Interviewer: The target is a putative nucleotidyltransferase substrate binding domain-containing protein from Actinomycetes, possibly just one domain of it. Where does the antibody Fv sit?

Designer: Against several helices and neighbouring loops, including the N-terminal stretch. Every structure and binding effect here is computed rather than measured.

Interviewer: The target sequence is: MEHSGEHRGRLDLKAGGLVPIASLGRWIAVVSGDDRGSTVTRLRRGEQAGLLTVDETETLVRAFEYVYGLVLGREIEAIRAGDTAATTWIAPNQLDTLTRRYLREAFRAVAEVQNRLDGEWVARLS

The starting Fv, our first template, is: VH: QVQLVQSGAEVKKPGASVKVSCKASGYTFTDFYINWMRQAPGQGLEWMGWIDTGSGDTTYADKFQGRVTFTLDTSISTAYMELSRLRSDDTAVYYCARSGKNPLTSALTYWGQGTLVTVSS VL: DVVMTQSPLSLPVTLGQPASISCRSSQSVNLAGLLDLLHWYLQKPGQSPQLLIYLESSRFSGVPDRFSGSGSGTDFTLKISRVEAEDVGVYYCMQTVELPHTFGQGTKLEIK

Here is the predicted structure of the unmutated complex.
């Protein structure tokens, strides 16, 4: 997210949406010692290892897949329109109400999982 | 457990400088921002700025630009705040606090114990 | 700068009764139509602030479920369902949607 400049108050769907979820996947790969597979595979492996609950895993997987589809769709539309400045940044009114609600729940879950893991697991394992 | 431990109280004269330290433990220091806040006696909290502990990049609130400097010693997981040309209205408790580097983790999750800086003639 | 305005500034409450604290921002603190970057802290007497609620309604680790946050855009509320003696202190809201990050003036909760 940008705190200033021409993207103020907007979210880059790649950097702000996909990267946080992929980073959780990479963390799981490091902890489990198994770095094979996609972000989705890594998240499911985290569930199997007890690092994520079933509900957390499904929320993160669905969020990742949905945001990925949005990014891809916007890039395809930009190519078709001949727009050389394609962007994955999003403004408040570009999304319908159901999509906004779904993404809000997903990104909240990402933040809650990140806060839980960053503080408690490191302290307990040391 | 995550801990931020700050240096002890300071008494300074107007025109001097003060440097407060904030030593972090229990997490990977370079993965988070260190934020600095202050609180004048009987007053509310004021955000002074932050430092990216990985890159060293700083952002200062305009009010403090030109008088405050944030630095790091990553080898000992320590952040520093130096405030120069002190005035009596800089008397306050100064806090460091940790935040993530993205909007989802922008809350100040762990705080240091605070450092009282008293500026008097 | 985004101005955060809290009310009331002083809140005397009877033990066991509910309490409600309002926080209003001069601009929307909503990110991209999705999340409100609005956080709540408690500063107990003689202590540093501690995080209670982040992203409008998420409780931080160890925070009792009698604390809840709600609101959207520019208008936010922190509620305590049953005030306990340990809840005494000054409550602050904070926005992190724009630089500089800003706090409300604080609401001092006291037991009457």
């Amino acid at each position: 997210m940008e705190h200033s400049g021409e993207h103020r108050g907007r979210l880059d769907l790649k950097a702000g949406g996909l990267v946080p979820i992929a980073s959780l996947g990479r963390w799981i790969a490091v902890v489990s010692g198994d770095d094979r597979g996609s972000t989705v595979t890594r998240l499911r492996r985290g569930e199997q290892a007890g690092l994520l609950t079933v509900d957390e895993t499904e929320t993160l997987v669905r969020a990742f897949e949905y945001v990925y589809g949005l990014v891809l769709g916007r890039e395809i539309e930009a190519i078709r329109a001949g727009d050389t400045a394609a962007t994955t940044w999003i403004a408040p009114n570009q999304l319908d109400t159901l999509t906004r609600r779904y993404l809000r729940e997903a990104f909240r879950a990402v933040a809650e999982v990140q806060n839980r893991l960053d503080g408690e697991w490191v302290a307990r394992l040391s | 457990q995550v801990q931020l431990v700050q240096s002890g109280a300071e008494v300074k004269k107007p025109g001097a400088s003060v440097k407060v330290s904030c030593k972090a433990s229990g997490y990977t220091f370079t993965d988070f921002y260190i934020n600095w806040m202050r609180q004048a006696p009987g007053q509310g909290l004021e955000w002074m700025g932050w430092i990216d502990t990985g890159s060293g990049d700083t952002t200062y609130a305009d009010k403090f630009q030109g008088r405050v400097t944030f630095t790091l010693d990553t080898s000992i997981s320590t952040a520093y705040m130096e405030l120069s040309r002190l005035r009596s209205d800089d008397t306050a408790v100064y806090y460091c606090a940790r935040s993530g580097k993205n909007p989802l983790t922008s809350a100040l999750t762990y705080w240091g114990q605070g450092t009282l800086v008293t500026v008097s003639s | 700068d985004v101005v955060m305005t809290q009310s009331p500034l002083s809140l005397p409450v009877t033990l066991g009764q509910p309490a409600s604290i309002s926080c209003r921002s001069s601009q929307s603190v909503n990110l991209a139509g999705l999340l409100d970057l609005l956080h709540w802290y408690l500063q107990k007497p003689g202590q540093s602030p501690q995080l209670l609620i982040y992203l409008e309604s998420s409780r931080f680790s160890g925070v009792p479920d009698r604390f809840s946050g709600s609101g959207s855009g520019t208008d936010f509320t922190l509620k305590i369902s049953r005030v306990e003696a340990e809840d005494v202190g000054v409550y602050y809201c904070m926005q992190t949607v724009e630089l500089p990050h800003t706090f409300g003036q604080g609401t001092k909760l006291e037991i009457k």

Numbering runs sequentially along each chain. Could heavy-chain W50Q weaken the interaction?

Designer: Unlikely; it is predicted to stay similar. The CDR-H2 tryptophan rests against target H3, while glutamine finds no lasting contact, so that packing seems dispensable. The template stays.

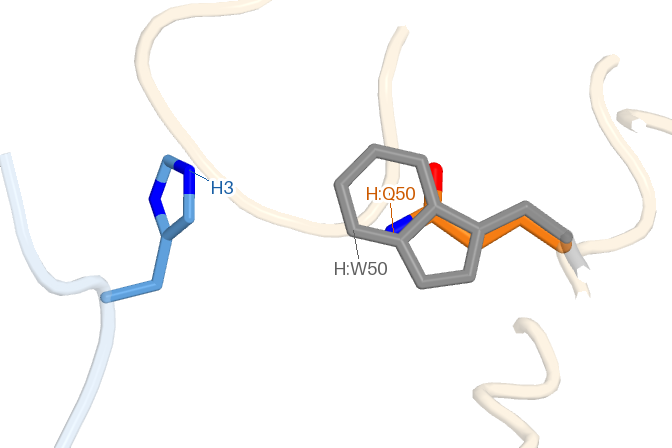
Heavy-chain W50Q near target H3, with the old side chain gray, the new one orange and target residues blue. Dashes in these pictures mark polar contacts in a single prediction; the discussion ignores those that don't recur across predictions.

Interviewer: Are light-chain E98Q and L99D tolerated together without loss of affinity?

Designer: Yes, predicted affinity is about unchanged. In CDR-L3, position 98 goes from grazing target H3 to grazing target R8, and position 99 gives up most of its contact with H3. These look like peripheral contacts, and neither substitution is kept.

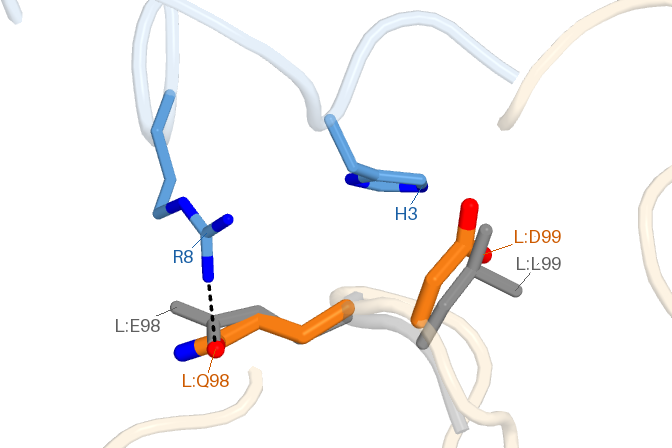
Light-chain E98Q and L99D with target H3 and R8.

Interviewer: Is the light-chain E56W variant predicted to bind more weakly than the template, or more strongly?

Designer: More weakly, most likely. This CDR-L2 glutamate forms a salt bridge with target R108, and with tryptophan there is no reliable pose. Either the added bulk or the missing charge could be responsible.

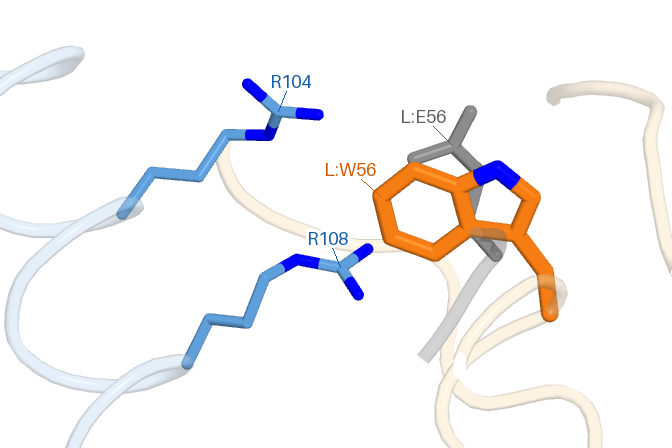
Light-chain E56W with target R104 and R108.

Interviewer: Does light-chain S58K give the target a stronger partner?

Designer: No, a weaker one is predicted. The CDR-L2 serine hydrogen-bonds to target R108 and E112. The variant's placement is uncertain, but a long, positive lysine plausibly fits poorly beside that arginine.

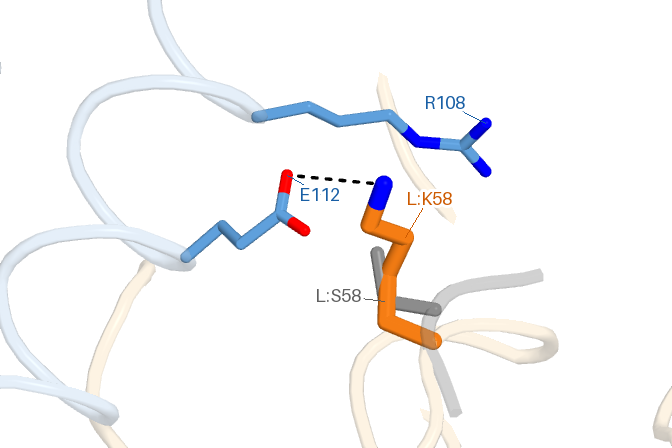
Light-chain S58K with target R108 and E112.

Interviewer: Could heavy-chain P103L with light-chain L35F weaken the interaction?

Designer: Yes, the pair is expected to weaken it. The CDR-H3 proline lies against target M1, and the CDR-L1 leucine against target R104 and F107. Larger side chains may crowd those spots, but the pose is unclear and neither substitution can be blamed alone.

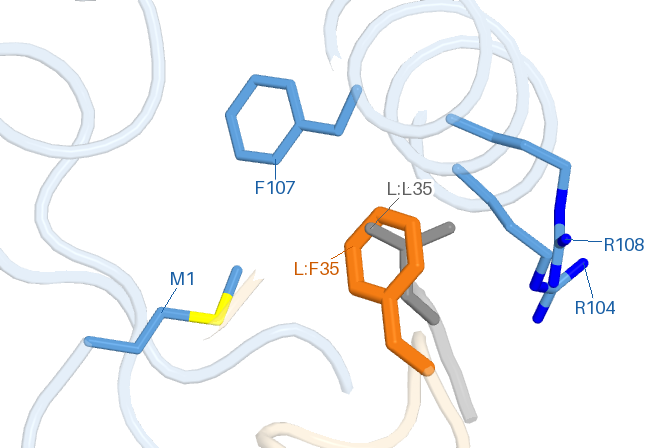
Light-chain L35F with target M1, R104, F107 and R108.

Interviewer: Is heavy-chain G100R tolerated without loss of affinity?

Designer: Yes, and predicted affinity even improves greatly. The CDR-H3 glycine has no stable contact, whereas arginine lies along target Q114 and forms a salt bridge with target D118. Reaching that acid with a positive charge probably drives the gain. Heavy-chain F32 loses D118, while heavy-chain T105 picks up target A111 and light-chain L35 picks up target R108. This variant becomes the template.

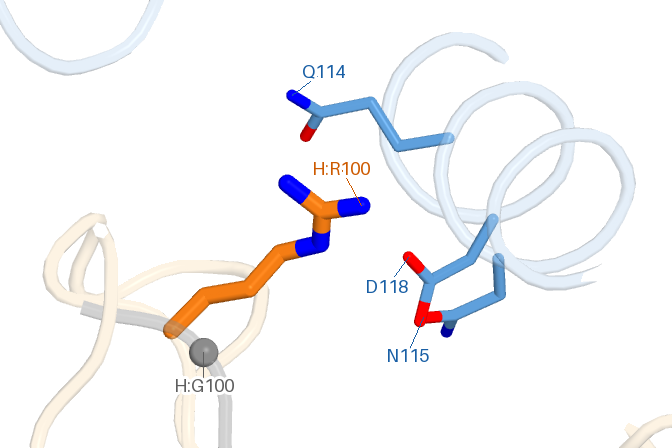
Heavy-chain G100R with target Q114, N115 and D118.

Interviewer: Would light-chain E98D be expected to bind more weakly than this template, or more strongly?

Designer: Probably neither; the predictions are roughly equal. In this template the glutamate forms a salt bridge with target R8, and the shorter aspartate preserves it. Either acid seems to reach, and glutamate stays.

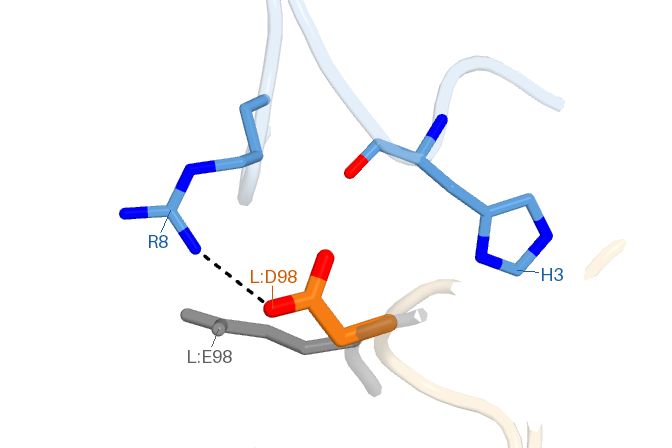
Light-chain E98D with target H3 and R8.

Interviewer: Does light-chain A32V make a stronger partner?

Designer: No, a far weaker one is expected. The CDR-L1 alanine nestles against target loop residues R10, L11 and I90. Valine yields no dependable pose; my inference is that the space is too tight for a larger side chain.

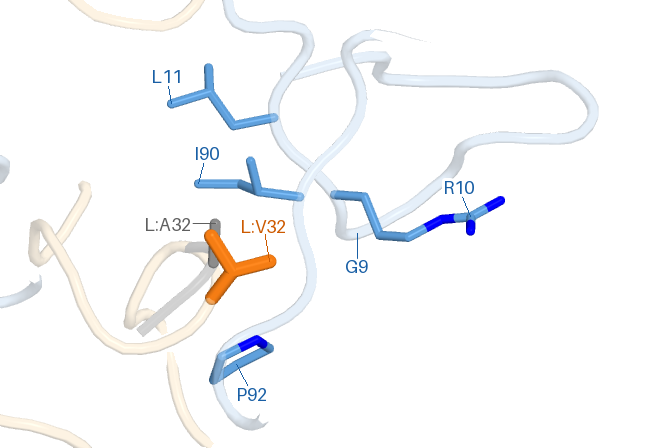
Light-chain A32V with target G9, R10, L11, I90 and P92.

Interviewer: Could light-chain Y54H weaken the interaction?

Designer: Yes, it is predicted to weaken it greatly. This framework tyrosine covers target A111, E112 and N115 and hydrogen-bonds to N115. Histidine keeps that bond and the first two contacts, but loses the packing against N115. The larger ring may matter, though this modest change hardly explains so large a drop.

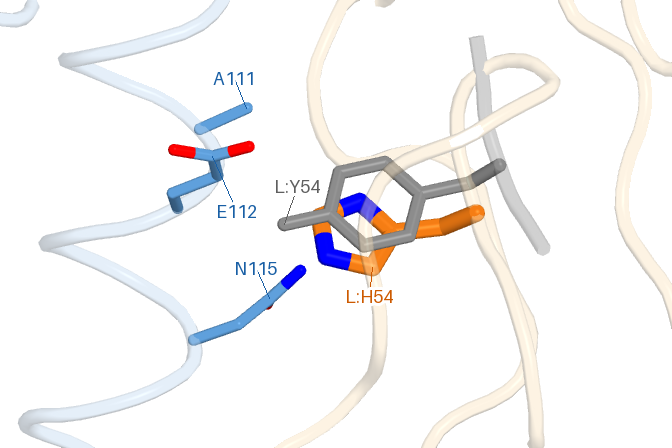
Light-chain Y54H with target A111, E112 and N115.

Interviewer: Is light-chain Y54A tolerated without loss of affinity?

Designer: No, much of the predicted affinity is lost. The variant cannot be placed with confidence. Alanine has neither ring nor hydroxyl, so it presumably leaves that stretch of target helix uncovered.

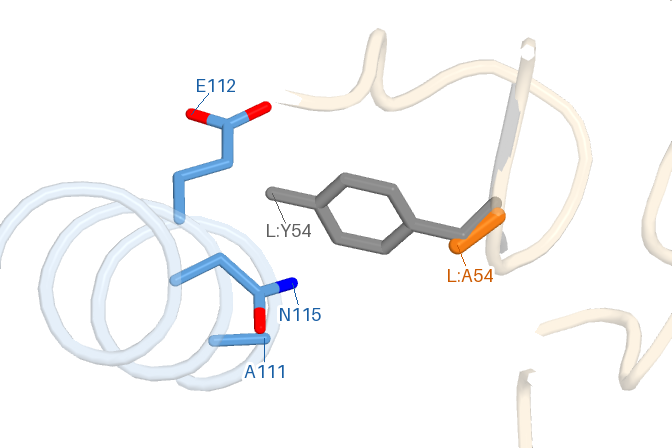
Light-chain Y54A, laid onto the earlier design's pose, with target A111, E112 and N115.

Interviewer: Is the heavy-chain T105Y variant predicted to bind more weakly or more strongly?

Designer: Probably neither; it should be roughly equal. The CDR-H3 threonine touches target A111. Tyrosine adds target P20, F107 and V110, with a hydrogen bond to the F107 backbone, and heavy-chain N102 gains bonds to the backbone of target A15 and G16. The contacts don't explain why this brings no benefit. The template stays.

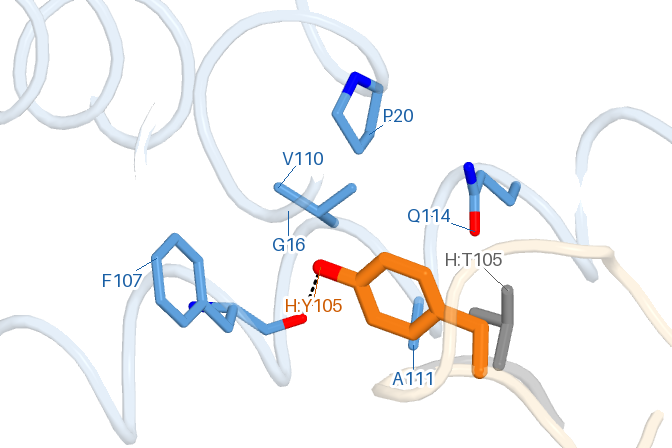
Heavy-chain T105Y with target G16, P20, F107, V110, A111 and Q114.

Interviewer: Do heavy-chain R98L and L108F together give the target a stronger partner?

Designer: Yes, a stronger one is predicted, and both enter the template. Heavy-chain R98 gives up a salt bridge with target D118, and neither new CDR-H3 residue steadily touches the target. Heavy-chain T105 gains target Q114, while light-chain Y54 loses its hydrogen bond to target N115. The hydrophobic pair might support the loop's shape, but their effects cannot be separated.

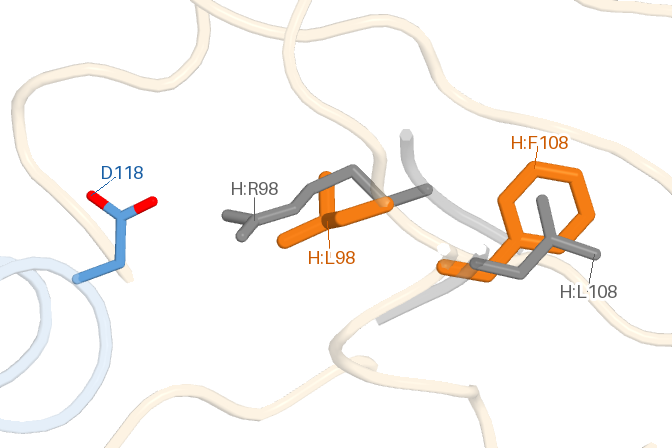
Heavy-chain R98L and L108F with target D118.

Interviewer: Could light-chain Y54E weaken the interaction?

Designer: Yes, it is expected to weaken it severely. Glutamate hydrogen-bonds to target N115 but loses the tyrosine's packing, and light-chain S58 loses its hold on target E112. Repulsion from E112 may contribute, though what all the replacements here share is the loss of the large ring.

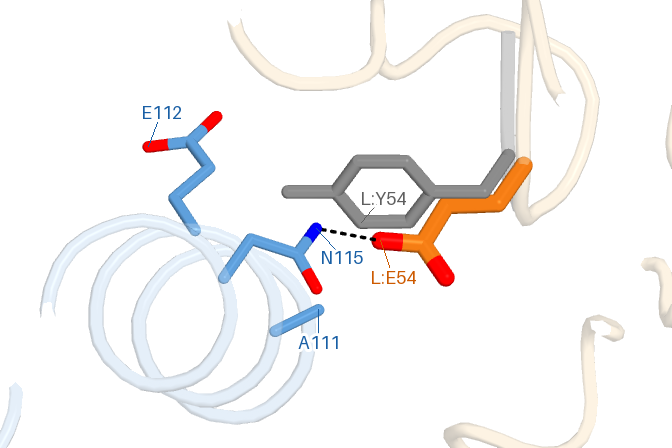
Light-chain Y54E with target A111, E112 and N115.

Interviewer: Is light-chain S57W tolerated without loss of affinity?

Designer: Yes, with computed affinity about unchanged. This CDR-L2 position trades a hydrogen bond to target R108 for packing against it. Light-chain E56 loses its salt bridge to R108, and light-chain L31 its contact with target G9. The new packing may offset those losses, but the substitution isn't kept.

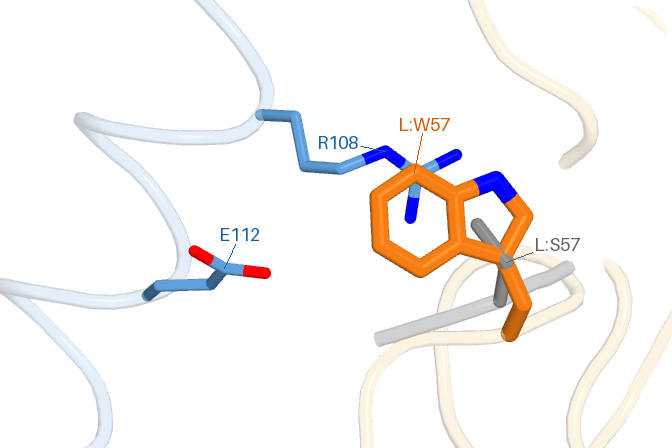
Light-chain S57W with target R108 and E112.

Interviewer: Would light-chain A32N be expected to bind more weakly or more strongly?

Designer: Far more weakly, most likely. Alanine makes a backbone-to-backbone hydrogen bond with target G9 and fits against target R10, L11 and I90. Asparagine loses the bond and only brushes target R10, L11 and P92. As with valine, extra size probably prevents a close approach.

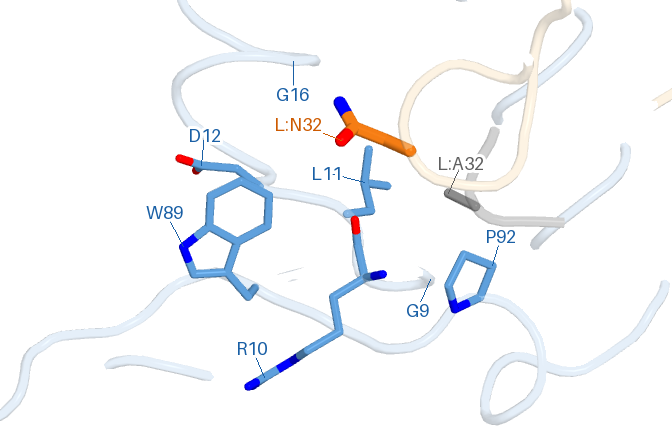
Light-chain A32N with target G9, R10, L11, P92 and nearby residues.

Interviewer: Does heavy-chain S106L give the target a stronger partner?

Designer: Yes, a stronger one is predicted, and it becomes the template. Neither serine nor leucine holds a target contact, so the effect may come from reshaping CDR-H3. Heavy-chain N102 now lies against target Q114 and hydrogen-bonds to it, heavy-chain F32 regains target D118, and heavy-chain T105 leaves target A111 and Q114.

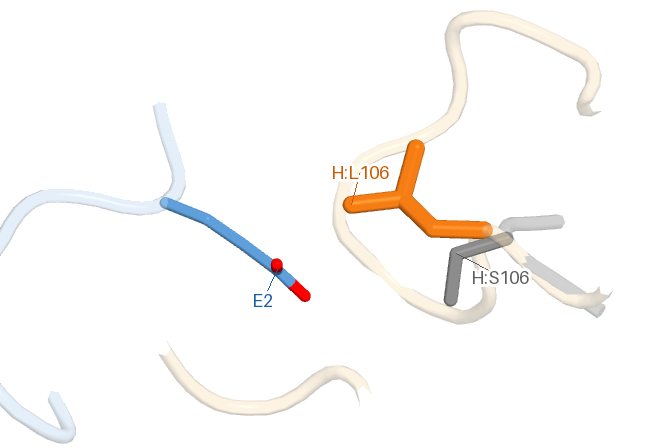
Heavy-chain S106L with target E2.

Interviewer: Which design is best overall?

Designer: The one carrying heavy-chain R98L, G100R, S106L and L108F, with the light chain unchanged. It is predicted to bind far better than the start, and its modelled interface is confident.

Its sequence is: VH: QVQLVQSGAEVKKPGASVKVSCKASGYTFTDFYINWMRQAPGQGLEWMGWIDTGSGDTTYADKFQGRVTFTLDTSISTAYMELSRLRSDDTAVYYCALSRKNPLTLAFTYWGQGTLVTVSS VL: DVVMTQSPLSLPVTLGQPASISCRSSQSVNLAGLLDLLHWYLQKPGQSPQLLIYLESSRFSGVPDRFSGSGSGTDFTLKISRVEAEDVGVYYCMQTVELPHTFGQGTKLEIK

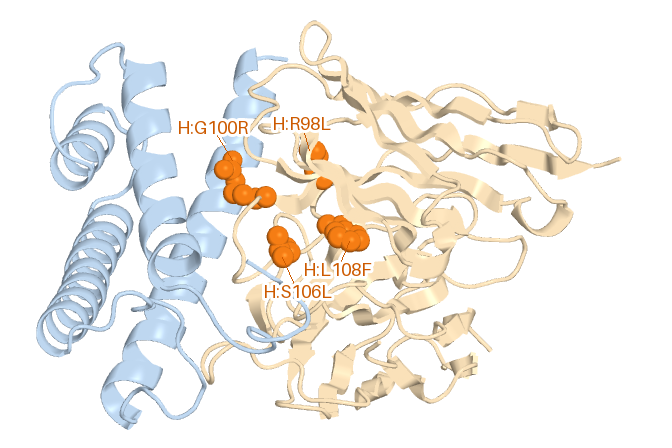
The final complex, with the target pale blue, the binder pale orange and side chains that differ from the start as orange spheres.

Interviewer: What does this target want from a binder?

Designer: The predictions favor arginine at heavy-chain 100, reaching target Q114 and D118. They favor a small alanine at light-chain 32, close against the target's G9 to L11 loop, and tyrosine at light-chain 54, spread over target E112 and N115, where a hydrogen bond alone seems insufficient. Around target R108 and E112, they favor glutamate at light-chain 56 and a small, polar serine at 58.

They also favor hydrophobic CDR-H3 residues that make no steady target contact: leucine at heavy-chain 106, and leucine at 98 together with phenylalanine at 108. Heavy-chain 50 and 105 and light-chain 57, 98 and 99 appear more forgiving.

Interviewer: And what should a design avoid?

Designer: The predictions argue against enlarging light-chain A32, replacing light-chain Y54, putting tryptophan at light-chain 56 or lysine at 58, and combining heavy-chain P103L with light-chain L35F. They also show that adding contacts does not by itself make a better design.